Client: An arginine stands out on a loop at this site on bacterial phosphatidylethanolamine-binding protein. What does an 88-residue minibinder need to fit around it?

The target is MSEPSAQESSLNLTSSVFKENDTIPAKYTCRGENISPPLAISDVPSGSKSLALIMHDPDAVSGDFVHWVTWNLPPSTSDFPEGNAPSGATQGKNSAGRNGYMGPCPPVGTGTHHYMFELYALDEILDLDDGTDREELEAAMEDHMLAKVTLTGLFSAQ

The starting binder is QSEEEREEFYEELFEEFREQAQQLRNQAEQYLSPEEEKEFKEAEAFNEKNLQRAVKQKRSEKKLELEAEEQLEFMEAFLEEVKRKHSK

Folding the sequences together gives this model.
């Protein structure tokens, strides 16, 4: 009986524009161009059939604001290009009610927020429509996770 | 504290939310394509439903005000994105 890979596996997510626990450049926030940052993926587990990414802000006033929901990335995906989802990915509903990426936009006076980019490797391709939100995606992933990794960026409105 | 006072707070909260959302829409009307205007109205309706859910969850008045402000900030960010697409 083999156990699936845990988040301590070699699955890796980085960005060329900010490091773990560093500030996300304003270009990728509502204070700039509001486009997705470039991300790099490596060490996807063998047996993966798809990847998914959820970006969220657990420091949001609403409690946990979802900025980006994507799934069914090919397991061979090595990067997210700046300003686009990878080819083949489906993008779902964020907490602003739009499909795709919404950059950090914390209200003035709420301090520094942590923006969590959570990447998942899955052993299945998911049958979900583009109205899918984070909760529905997480439910669909529950029994299919092979690995998970988190990249954290920071941002404040001053 | 009274049920009547709580109902009045909710009515004022939603009226202010709708009024501010309308002001944002008016300011951006000359910049929005028909598709962008439809997207904005859908986001506005979605955000109002989220505030209605927060009211049903009996969140404190202070938290409800901050949530309404957060929703309006995201709507404003959407309009600024549209303005950047159309500016020279």

Consultant: That is target R98, which forms salt bridges with binder E39 and E81 and lies against binder F78. The binder's third helix supplies most contacts, helped by the second. All structures and binding outcomes here are computed predictions, not measurements.

Client: With that design as the baseline, what does E67G+E81P do?

Consultant: The mutant is predicted to bind worse. In the baseline, E67 rests against target V61 and S62, while E81 pairs with target R98. The mutant cannot be placed reliably, so its contacts are unknown. Glycine and proline may unsettle the third helix, besides removing both acids.

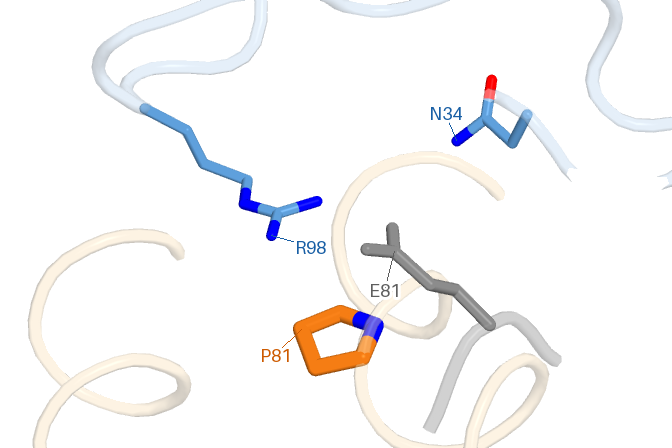
E81P, overlaid on the baseline pose near target N34 and R98, with the old side chain gray, the new one orange and target residues blue. Dashes in these pictures mark polar contacts in a single prediction; a bond that most other predictions lack is treated as absent in the text.

Client: And A43G+N50V?

Consultant: Predicted affinity is lower. These second-helix residues only graze target A96 and S95, respectively, and the mutant has no dependable pose. Such light contacts do not explain the loss.

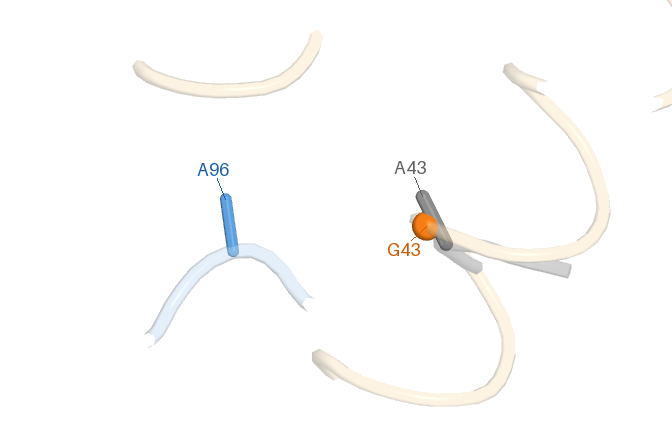
A43G beside target A96.

Client: What about E39Q+E70N?

Consultant: The pair is predicted to weaken binding. Neutral amides replace the E39 acid that pairs with target R98 and the E70 acid that hydrogen-bonds to the side chain and backbone of target S62. The new arrangement is uncertain, and either change could be responsible.

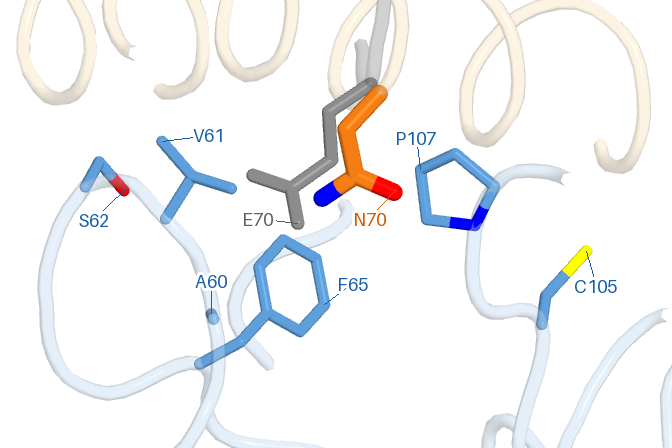
E70N near target S62, F65, C105 and P107.

Client: How does E70Y+F74L fare?

Consultant: It is predicted to bind more weakly, with no trustworthy placement. Baseline F74 nestles among target F65, H67, A96, M102 and C105. Leucine may fill that largely nonpolar pocket less well, but the bulky tyrosine replacing E70 could also matter.

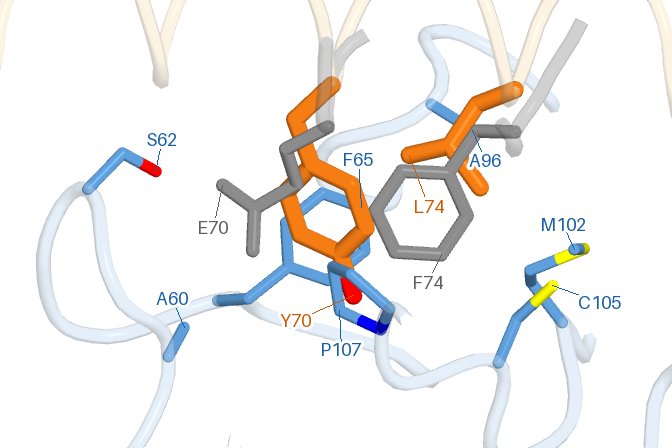
E70Y+F74L among target S62, F65, A96, M102 and C105.

Client: And E70V+R84Y?

Consultant: These changes are predicted to destabilize the complex. Baseline R84 hydrogen-bonds to the backbone of target G32 and leans on target E33. No clear pose emerges, but tyrosine may not reproduce those contacts, and valine's side chain cannot make E70's hydrogen bonds. The starting design remains the baseline.

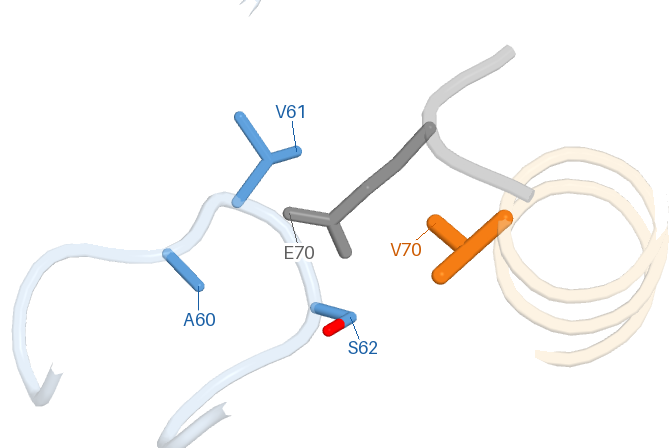
E70V beside target A60, V61 and S62.

Client: What does E73G do?

Consultant: It is predicted to bind better and becomes the baseline. This third-helix position only brushes target C105, before and after. Removing an acidic side chain might let the helix settle more comfortably, though the contacts do not show why.

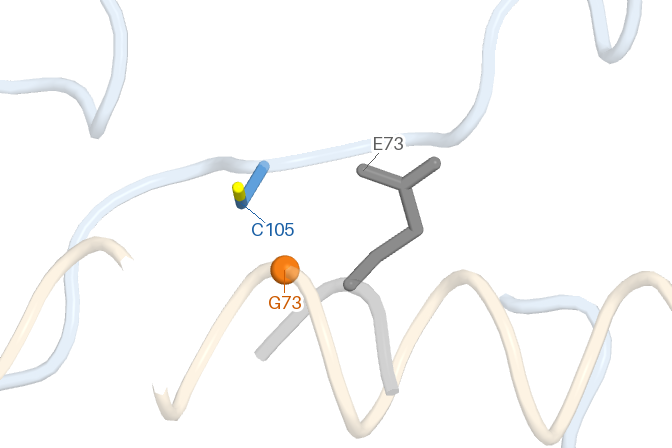
E73G beside target C105.

Client: What happens with A43Q+R84K?

Consultant: Predicted affinity is far lower. Q43 gains a hydrogen bond to the backbone of target A96. However, R84 in this baseline bonds to the backbones of target G32 and E33, and lysine keeps only G32. Binder E81 gains a bond to target N34, but binder E39 and F74 lose target R98 and H67, respectively. The losses plausibly outweigh the gains, though neither change is isolated.

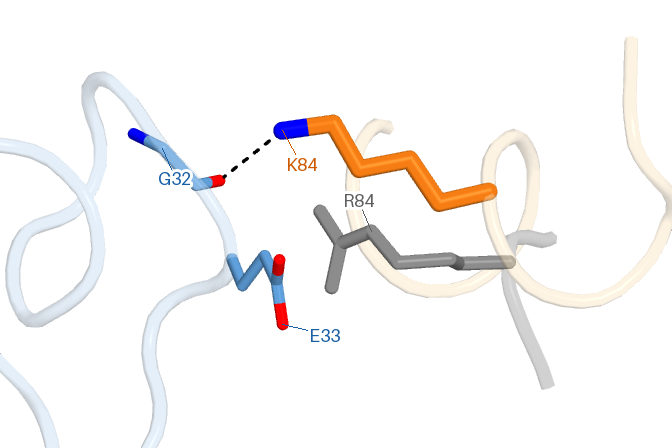
R84K beside target G32 and E33.

Client: And E70K alone?

Consultant: It is predicted to bind far more weakly. Baseline E70 hydrogen-bonds to target S62 and lies against target P107; with lysine, the binder has no reliable placement. Together with the earlier pairs, this suggests that glutamate's shape and hydrogen-bond acceptors suit this spot.

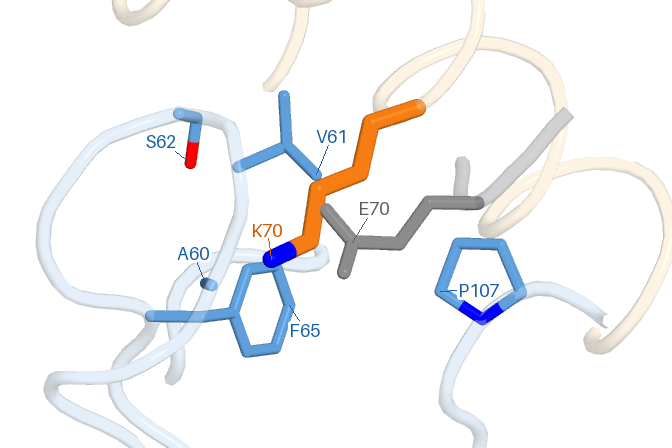
E70K near target V61, S62, F65 and P107.

Client: How about E29A+A43I?

Consultant: This mutant is predicted to bind more tightly, and both changes carry forward. Where alanine skims target A96, G97 and R98, isoleucine presses against R98, perhaps suiting the arginine's hydrocarbon stem. Binder R59 also gains contact with target S62, while binder F74 loses target H67. Position 29, in the first helix, makes no lasting target contact, so A43I is the likelier contributor, though that is unproven.

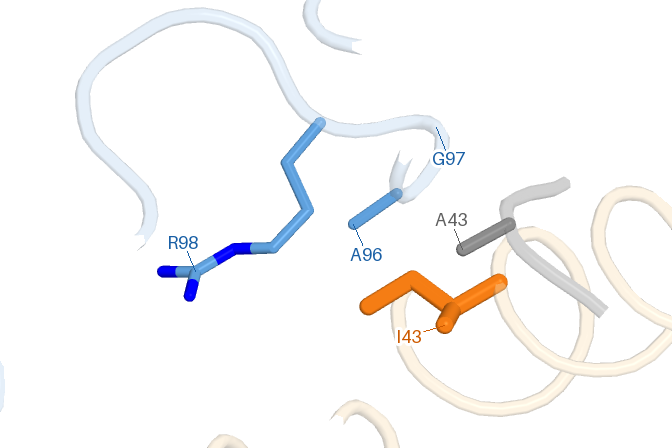
A43I beside target A96, G97 and R98.

Client: What does R59H do?

Consultant: Predicted affinity is about the same, so the baseline stays. R59, in a binder loop, touches target S62 and hydrogen-bonds to its backbone. Histidine gives that up, while binder F74 regains target H67. The arginine's contacts appear dispensable.

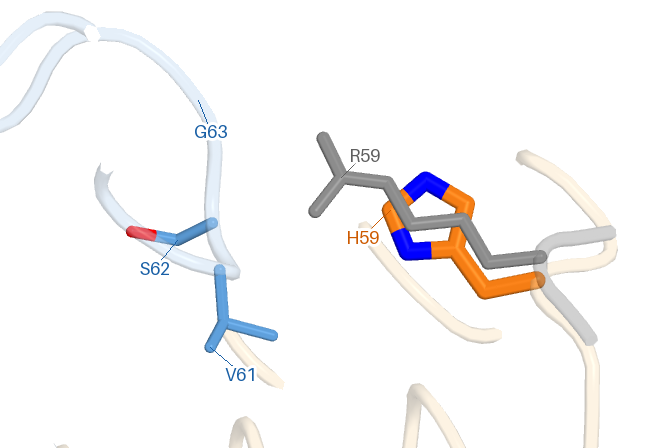
R59H near target V61, S62 and G63.

Client: And F46A?

Consultant: The change is predicted to strengthen binding and joins the baseline. The second-helix phenylalanine lies across target K93, S95, A96 and G97, whereas alanine only grazes the last three. Binder N50 now hydrogen-bonds to the backbone of target S95, and binder F74 reaches target H67. Removing the ring may let its neighbours seat better, although binder K85 also comes near the similarly charged target R98.

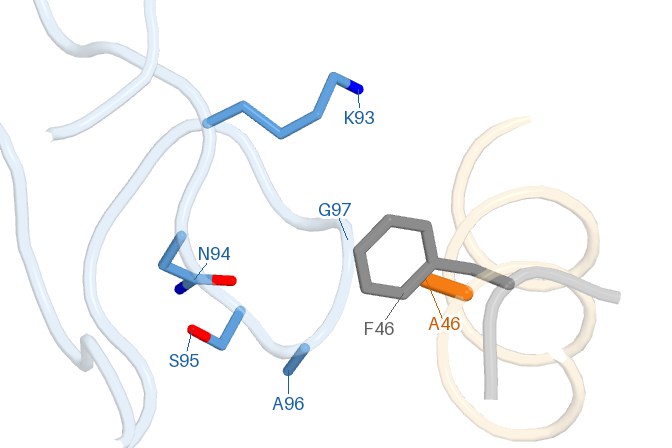
F46A beside target K93, S95, A96 and G97.

Client: What about E8A+E36D?

Consultant: Predicted binding is essentially unchanged, and neither is kept. These positions, in the first and second helices, have no steady hold on the target in either form. Binder K85 moves away from target R98 without evident benefit.

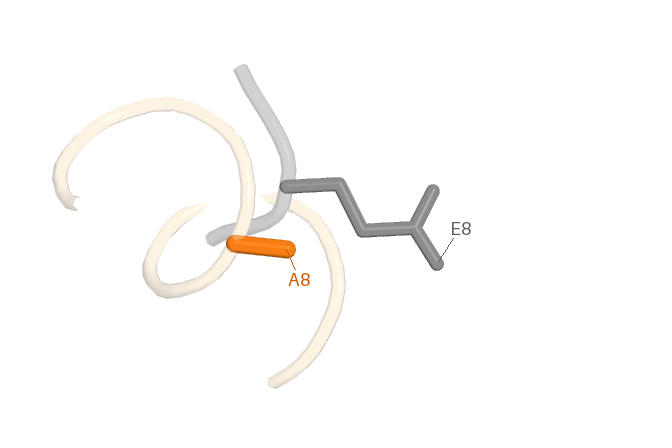
E8A, with no target residue close enough to draw.

Client: And E48L?

Consultant: Predicted affinity holds level, leaving the baseline as it is. Neither glutamate nor leucine engages the target from this second-helix position. Binder K85 again parts from target R98, suggesting that their proximity costs little.

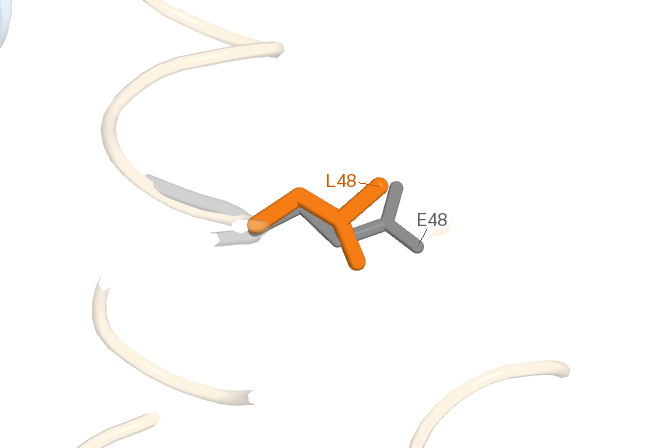
E48L, with no target residue near enough to show.

Client: How does E42D+R59L fare?

Consultant: The pair is predicted to stabilize the complex and becomes the baseline. Leucine trades arginine's hydrogen bonds to the backbones of target V61 and S62 for packing against both, a plausible match for the nonpolar valine. Binder Q57 now touches target S62 and bonds to its backbone, binder L66 shifts from target V61 to P107, and binder E67 stops packing against S62. E42 brushes target K93 and G97, and D42 only G97. The contacts point toward R59L, but cannot separate the two changes.

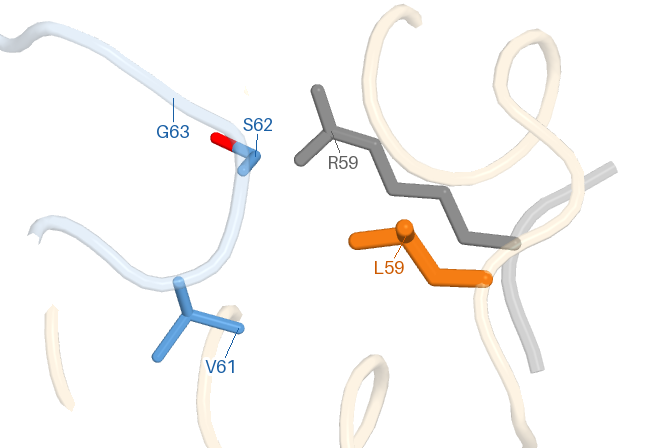
R59L beside target V61, S62 and G63.

Client: What happens with S33K+Q57K?

Consultant: It is predicted to bind about as well, and is not adopted. Lysine at binder position 57 keeps the hydrogen bond to the backbone of target S62 but loses the packing, so either donor seems adequate. Binder loop position 33 has no regular target partner before or after.

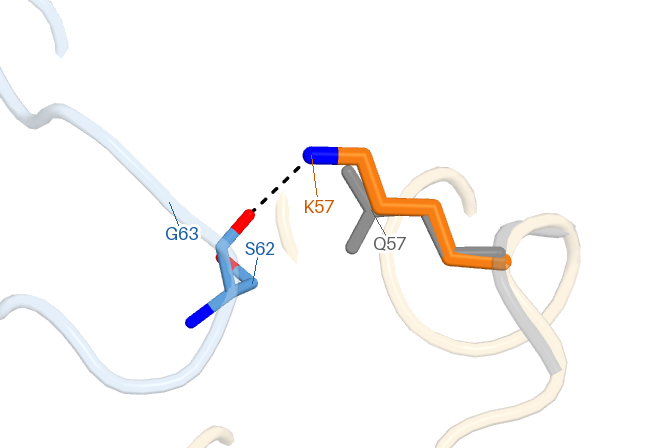
Q57K beside target S62 and G63.

Client: And Q71Y?

Consultant: Predicted affinity hardly moves, so the baseline stands. Glutamine in the third helix skims target F65, whereas tyrosine hydrogen-bonds to target S62. Binder N47 also bonds to the backbone of target A96, and binder E67 meets target V61. Extra contacts need not improve a prediction.

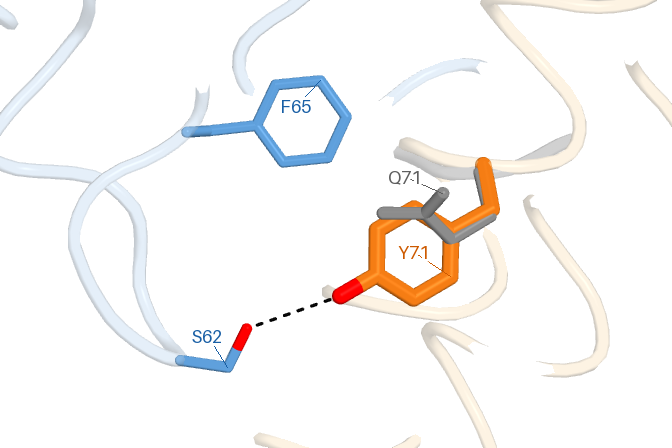
Q71Y near target S62 and F65.

Client: Which design is best overall?

Consultant: The one carrying E29A+E42D+A43I+F46A+R59L+E73G. It is predicted to bind far better than the start, with a confidently modelled interface.

Its sequence is QSEEEREEFYEELFEEFREQAQQLRNQAAQYLSPEEEKEFKDIEAANEKNLQRAVKQKLSEKKLELEAEEQLGFMEAFLEEVKRKHSK

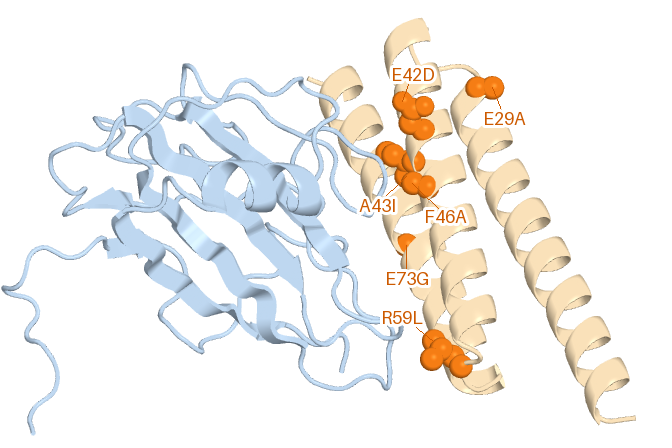
The final complex, with the target pale blue, the binder pale orange and side chains that differ from the start as orange spheres.

Client: So what does this target want from a binder?

Consultant: The predictions favor a third helix that sets aromatic F74 into the pocket around target F65, H67 and M102. They favor glutamate at binder position 70, against target C105 and P107, even though acidic target D57 is close. Target R98 takes the binder acids E39 and E81 and the ring of F78, while binder R84 donates hydrogen bonds to the backbone of target G32 and E33.

Around that core, the predictions favor small residues at binder positions 46 and 73, with hydrogen-bonding side chains at 50 and 57 facing target S95 and S62. Nonpolar isoleucine at binder position 43 and leucine at 59 also appear suitable, although each comes with a second change.

They argue against lysine at binder position 70 and, from paired changes only, against replacing E39, F74, E81 or R84. Changes away from the interface offer little on their own.